# A nanobody against an F-93 winged-helix domain

The surface we are covering belongs to an F-93 winged-helix domain-containing protein from Halobacteria. It spans helices, strands and loops, and is rich in aspartate and glutamate, with tyrosine and proline among them.

The target: MALVDERKVQVLDYIHDNEPITGYDIASDKDNDIDYTQSYIYDVLGELEDEGMIEVADREPEGRKRVHYQLTENGRLLLEALDRIDP

Our starting binder, a nanobody of 115 residues: QVQLVESGGALVQPGGSLRLSCAASGFAVRSVNPRWYRQAPGKEREWVAGMLKKSGYRSYEDSVKGRFTISRDDARNTVYLQMNSLKPEDTAVYYCNVYDGSWYWGQGTQVTVSS

Folding the sequences together gives this model.
Amino acid sequence: MALVDERKVQVLDYIHDNEPITGYDIASDKDNDIDYTQSYIYDVLGELEDEGMIEVADREPEGRKRVHYQLTENGRLLLEALDRIDP
Amino acid sequence: QVQLVESGGALVQPGGSLRLSCAASGFAVRSVNPRWYRQAPGKEREWVAGMLKKSGYRSYEDSVKGRFTISRDDARNTVYLQMNSLKPEDTAVYYCNVYDGSWYWGQGTQVTVSS
């Protein structure tokens, strides 16, 4: 667990619950515990993707073609190690 | 075997209301994030509304905010779009859409708003 970061954990939790999901959904849902700007959320998503914790599930086929993210196996294992989800 | 079937489209006058239904089979609607899209003649299909499966958060395209409501009935395995204060520019074929390992579309239902 080299980079335990509350922002990253919050984003991973939210993706786990609602995957596949867009950065727009994460930034816009007022009921989540994530209290960051939209641009900051996209930065966190980029870091999580670079670290192999999330991946693109697909892009929307029509319209804005927004990217939808899901957890990788590593992302799930991180949440399990942090006792955020059950194995 | 995933299937989505839209219904409820009709001809209505401006200011009228309609409720569209999207009956799902092959999966539980509570396990996906349902979406509504629409396509007017000669235009690209555009996103209209969406709902997140766990949080229930609902999002809308700006031109329909306050007039349209997406909802879900898990017992009937159906997604709805309540459309109020309809305008001629809402005229389109409406599609429901989900991602469940792949993108799935219904065949659409026609809404026409005309005096």

Every structure and binding outcome here is a computer prediction, and none comes from an experiment. Numbering runs sequentially along each chain, not by an antibody scheme. Each candidate edits the binder and is compared with the running best.

## CDR2 and the target's helices

We begin with Ser59 to Met. The serine only grazes target Tyr24 and Asp25. The edit is predicted to leave the binder about as sticky as before, so we keep the starting design. Methionine rests against both residues and target Ser28, but binder Ser55 loses a backbone hydrogen bond to target Asn18, perhaps offsetting any gain.

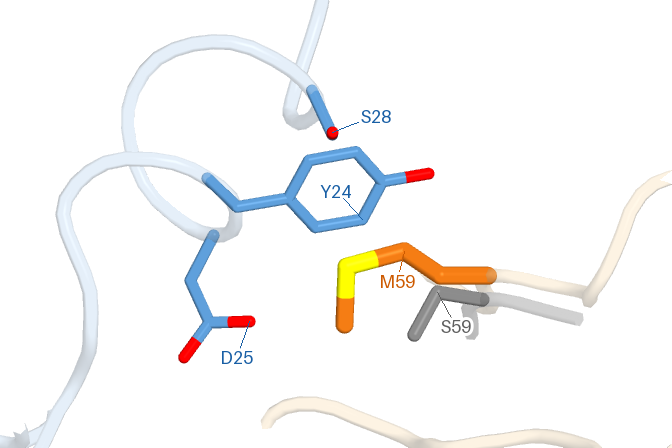
Ser59 to Met beside target Tyr24, Asp25 and Ser28, with the old side chain gray, the new one orange and target residues blue. Here and below, any dashes link polar atoms that lie close in one sampled model; the description keeps to bonds found in a majority of the models.

Now take Leu52 to Lys. The leucine nestles against target Tyr14, Asn18 and Asp25. In the model, this candidate binds far less tightly, and no reliable arrangement of the complex emerges. Even on an acidic surface, this spot probably needs a nonpolar side chain.

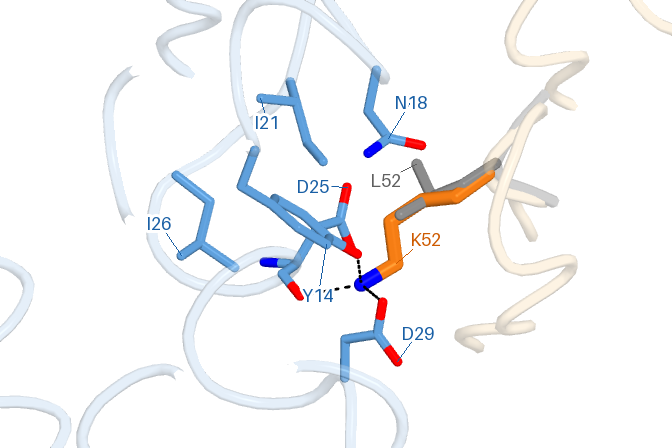
Leu52 to Lys near target Tyr14, Asn18, Ile21 and Asp25.

Next is Gly56 to Leu, where the glycine has no consistent contact with the target. The prediction: a better binder, which becomes the running best. Leucine just brushes target Asp31, while hydrogen bonds from binder Arg35 to target His68 and binder Ser55 to target Asn18 disappear. The contacts don't explain the gain.

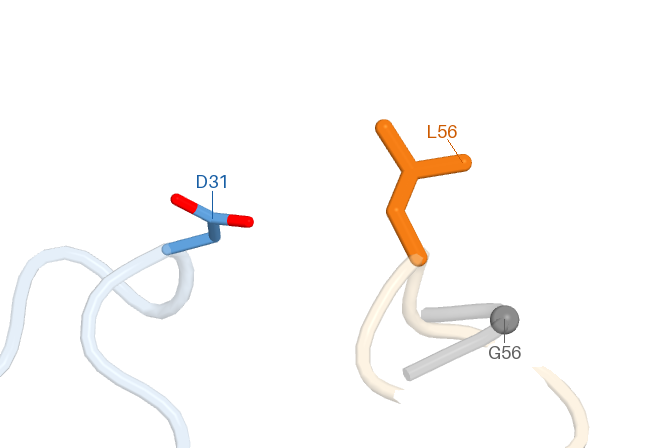
Gly56 to Leu beside target Asp31.

We combine Lys53 to Pro, Ser55 to Arg and Tyr99 to Thr. Lys53 touches target Asn18 and hydrogen-bonds to the Glu19 backbone, Ser55 hydrogen-bonds to target Asp29, and Tyr99 lies against target Pro20 and Asp58. Predicted binding deteriorates sharply. The complex has no dependable placement, and we cannot single out one edit.

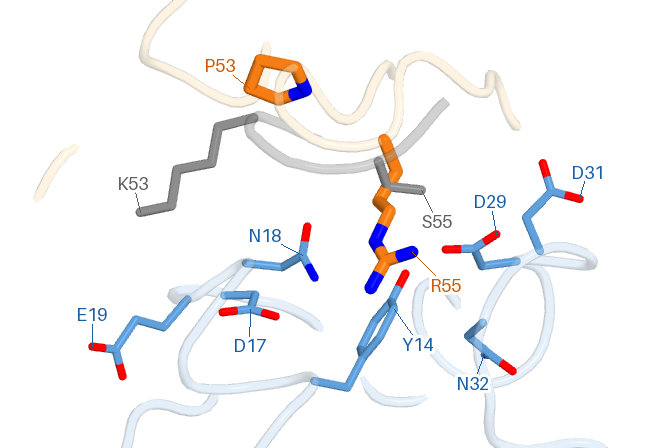
Ser55 to Arg and Lys53 to Pro near target Asn18, Glu19 and Asp29.

Consider Tyr57 to Lys. The tyrosine covers target Ser28 and Asp29. We class this edit as strongly affinity-reducing in the prediction. Lysine still touches both and adds a hydrogen bond to Ser28, so the loss may reflect a thin, flexible chain replacing a broad ring.

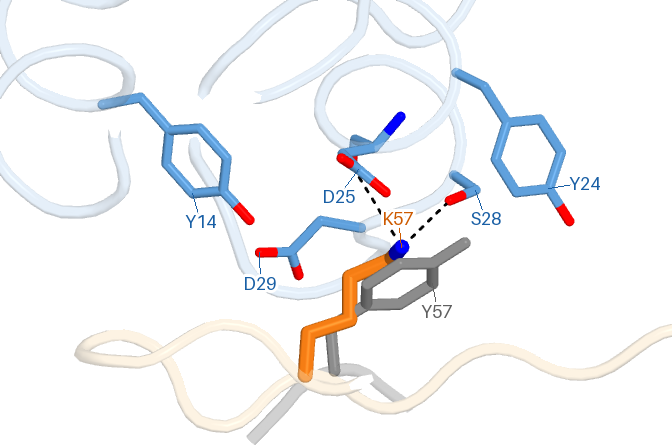
Tyr57 to Lys beside target Ser28 and Asp29.

## The three CDRs and the surface around target Pro20

This candidate joins Asn33 to Trp, Leu52 to Lys and Lys54 to Leu. Asn33 hydrogen-bonds to the backbone of target Asn18 and Pro20. Leu52 sits by target Tyr14, Asn18 and Asp25, and Lys54 touches target Asp17 while its backbone bonds to Asn18. The modelled binder becomes much less sticky, with no trustworthy pose. Lys52 did comparable damage alone, so we learn little about the other two.

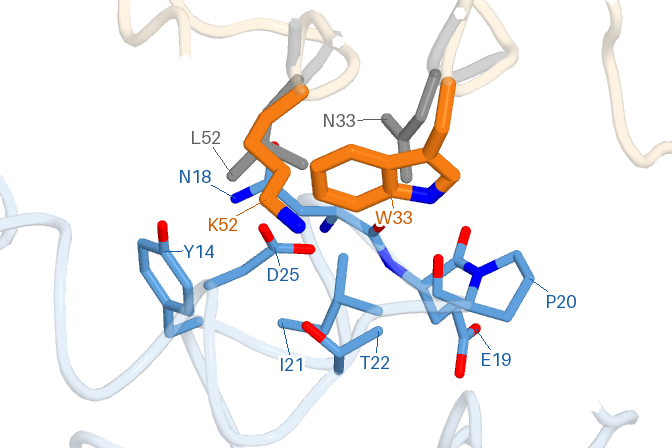
Leu52 to Lys and Asn33 to Trp, overlaid on the earlier design's pose, near target Tyr14, Asn18 and Pro20.

Now come Tyr57 to Arg, Tyr99 to Leu and Trp103 to Leu. The tyrosines cover target Ser28 and Asp29, and Pro20 and Asp58, respectively. Trp103 spreads across target Asp58 through Pro61 and His68, hydrogen-bonding to the Arg59 backbone. We expect far looser binding, and the model cannot place the binder with confidence. Losing three aromatic side chains together probably removes too much contact surface.

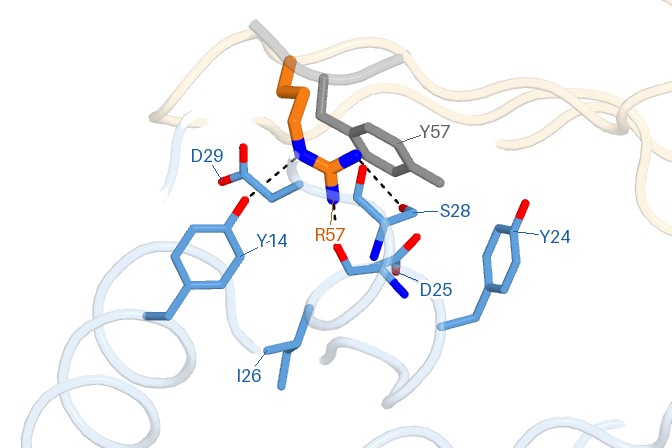
Tyr57 to Arg near target Asp25, Ser28 and Asp29.

Take Leu52 to Pro, Ser55 to Arg and Tyr99 to Ser. These change the contacts with target Tyr14, Asn18 and Asp25, the hydrogen bond to target Asp29, and the ring over target Pro20. The computed verdict: a much worse binder, without a settled pose. Proline may distort CDR2, though any of the three could be responsible.

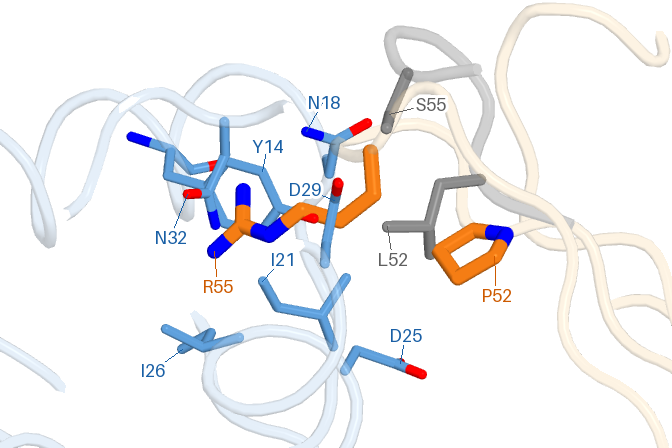
Leu52 to Pro and Ser55 to Arg, overlaid on the earlier design's pose, near target Tyr14, Asn18 and Asp29.

Here we have Ser55 to Arg, Tyr57 to Phe and Tyr99 to Trp. The serine bonds to target Asp29, and the tyrosines lie on target Ser28 and Asp29, and Pro20 and Asp58. Modelled binding falls steeply. Yet both new rings keep those partners, and arginine forms a salt bridge with target Asp29 and reaches Tyr14, Asp31 and Asn32. These contacts offer no clear explanation.

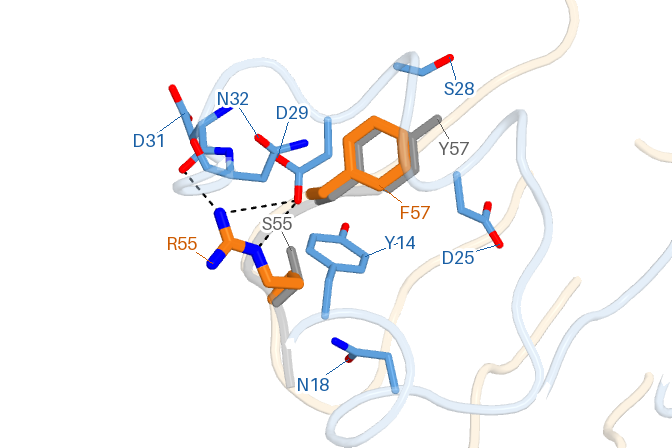
Ser55 to Arg and Tyr57 to Phe near target Tyr14, Ser28, Asp29 and Asp31.

## CDR2 and the loop around target Asp29

Next come Leu52 to Ile, Leu56 to Arg and Tyr57 to Trp. Leu52 meets target Tyr14, Asn18 and Asp25, Leu56 skims target Asp31, and Tyr57 covers target Ser28 and Asp29. The set is predicted to be affinity-enhancing, and all three edits enter the running best.

Isoleucine adds contacts with target Ile21 and Asp29. Arginine makes a salt bridge and a backbone hydrogen bond with target Asp31, and tryptophan extends to target Lys30. Fuller packing and complementary charge plausibly help, but we cannot divide the credit.

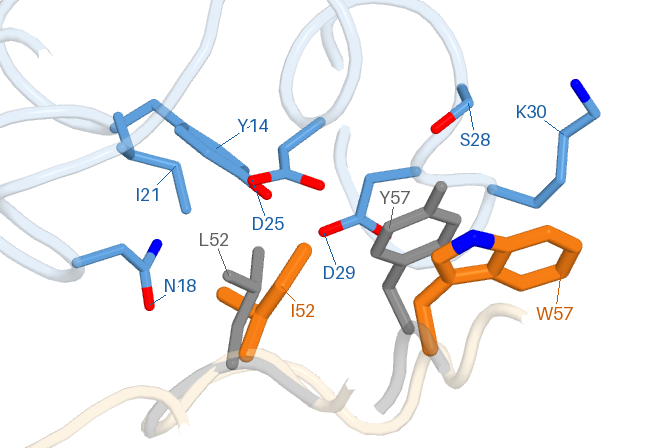
Leu52 to Ile and Tyr57 to Trp among target Tyr14, Ile21, Ser28, Asp29 and Lys30.

Ser55 to Thr adds a methyl group to the residue that hydrogen-bonds to target Asp29. The binder comes out less sticky in the prediction. Threonine keeps the bond and touches target Tyr14, but binder Ile52 loses contact with Asp29, which suggests crowding.

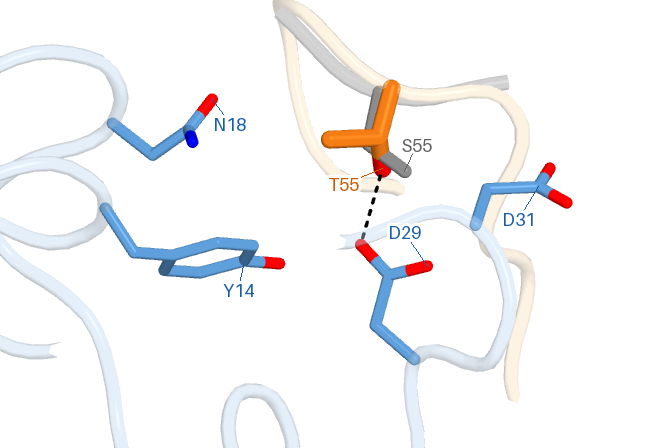
Ser55 to Thr beside target Tyr14 and Asp29.

## The surface from target Tyr14 to Pro20 and its neighbours

Lys53 to Glu reverses the charge of a residue that touches target Asn18 and bonds to the Glu19 backbone. The candidate is expected to bind far less tightly, and no convincing complex forms. Repulsion from target Asp17 and Glu19 is a likely reason.

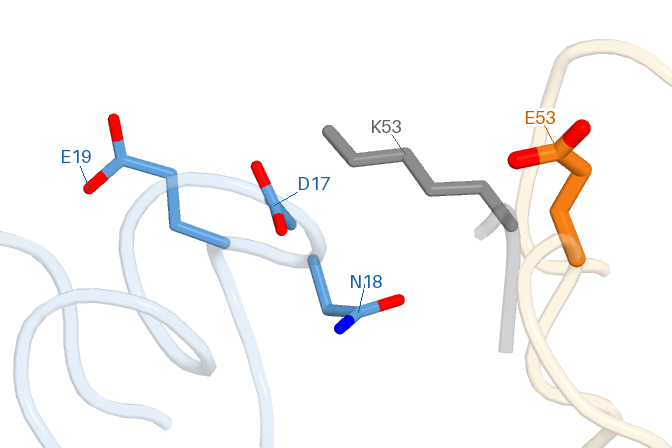
Lys53 to Glu near target Asp17, Asn18 and Glu19.

Tyr99 to Phe removes the hydroxyl from the ring against target Pro20 and Asp58. The prediction: essentially no change in binding, so we retain tyrosine. Phenylalanine keeps both contacts and adds target Ala57, suggesting that the hydroxyl is dispensable.

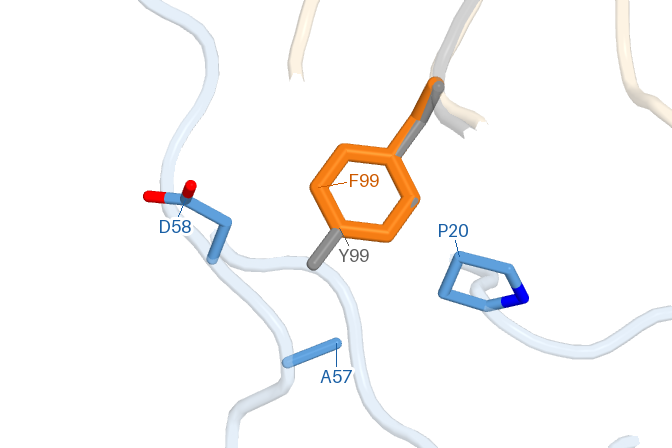
Tyr99 to Phe beside target Pro20, Ala57 and Asp58.

Now Lys54 to Ile. The lysine lies against target Asp17, with a backbone hydrogen bond to Asn18. Computed binding worsens greatly. Isoleucine preserves both interactions, so the likely cost is losing a positive charge beside the aspartate.

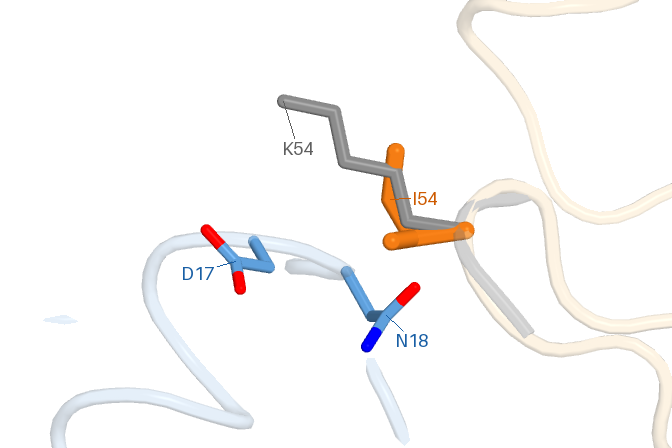
Lys54 to Ile beside target Asp17 and Asn18.

Ser55 to Lys puts a positive charge where the hydroxyl bonds to target Asp29. By prediction, it is strongly affinity-reducing. Lysine touches target Tyr14 and Asp29 but loses the hydrogen bond. Binder Ile52 also lets go of Asp29, and binder Arg56 loses its packing and backbone bond with target Asp31. The long chain seems to disturb its neighbours.

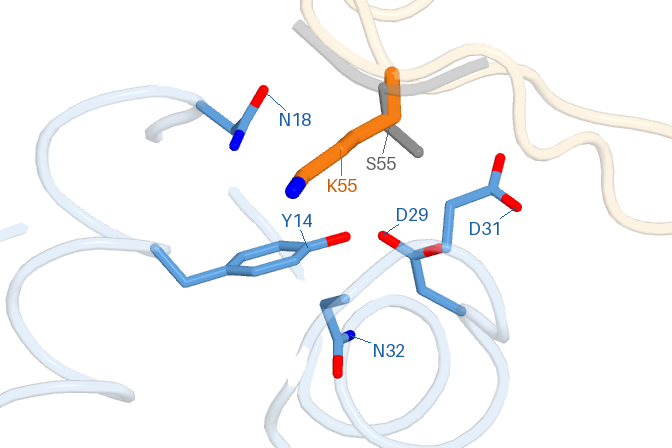
Ser55 to Lys near target Tyr14, Asp29 and Asp31.

We combine Asn33 to Ser, Ser55 to Phe and Tyr99 to Glu. The original residues bond to the backbone of target Asn18 and Pro20, bond to target Asp29, and cover target Pro20 and Asp58, respectively. Predicted stickiness drops drastically, leaving no credible pose. Bulk at binder position 55 and an acid facing target Asp58 are both suspects.

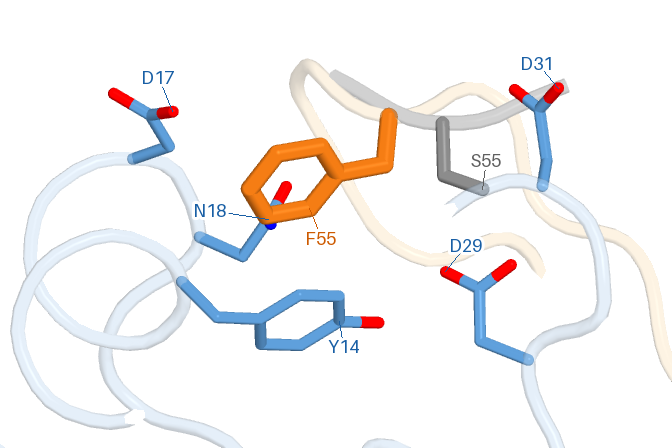
Ser55 to Phe, overlaid on the earlier design's pose, near target Tyr14, Asn18 and Asp29.

Consider Ile52 to Met, Lys54 to Asn and Trp57 to Asn. Ile52 fits among target Tyr14, Asn18, Ile21, Asp25 and Asp29, Lys54 meets target Asp17, and Trp57 spans target Ser28 through Lys30. The model has this candidate binding much less tightly. Methionine loses target Tyr14 and Asp29, and Asn57 touches only Asp29. Asn54 gains a bond to the target Asp17 backbone but has no charge. These losses probably add up.

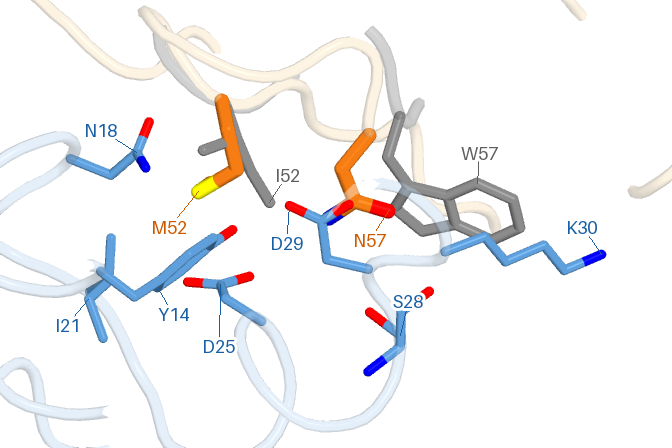
Ile52 to Met and Trp57 to Asn among target Tyr14, Ile21, Ser28, Asp29 and Lys30.

## The whole interface

The best design overall carries Leu52 to Ile, Gly56 to Arg (by way of leucine) and Tyr57 to Trp. It is predicted to bind far better than the start, with a confidently modelled interface.

Its sequence: QVQLVESGGALVQPGGSLRLSCAASGFAVRSVNPRWYRQAPGKEREWVAGMIKKSRWRSYEDSVKGRFTISRDDARNTVYLQMNSLKPEDTAVYYCNVYDGSWYWGQGTQVTVSS

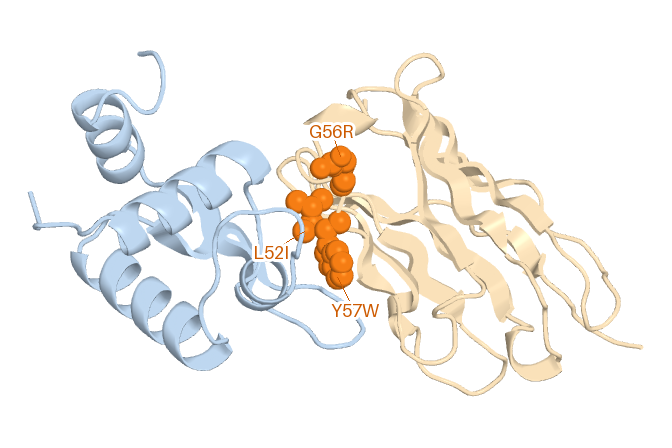
The final complex, with the target pale blue, the binder pale orange and side chains that differ from the start as orange spheres.

So what does this target want? In the binder's CDR2, the predictions favor a branched, nonpolar side chain at 52, lysines at 53 and 54, and a small serine at 55 bonding to target Asp29. They favor arginine at 56, facing target Asp31, and a large aromatic at 57, although the best residues at 52, 56 and 57 were only tested together. In CDR3, tyrosine or phenylalanine at 99 suits target Pro20.

Binder Asn33 and Trp103 make extensive contacts but were never edited alone. Binder Arg35 pairs with target Glu60, and framework Tyr37, Arg45 and Trp105 meet target Glu62, all without being varied.

The predictions argue against enlarging binder position 55, removing the positive charge at 54 or reversing it at 53. Above all, they warn against adding positive charge simply because the target is acidic: lysine at 52, 55 or 57 each brings a large predicted loss.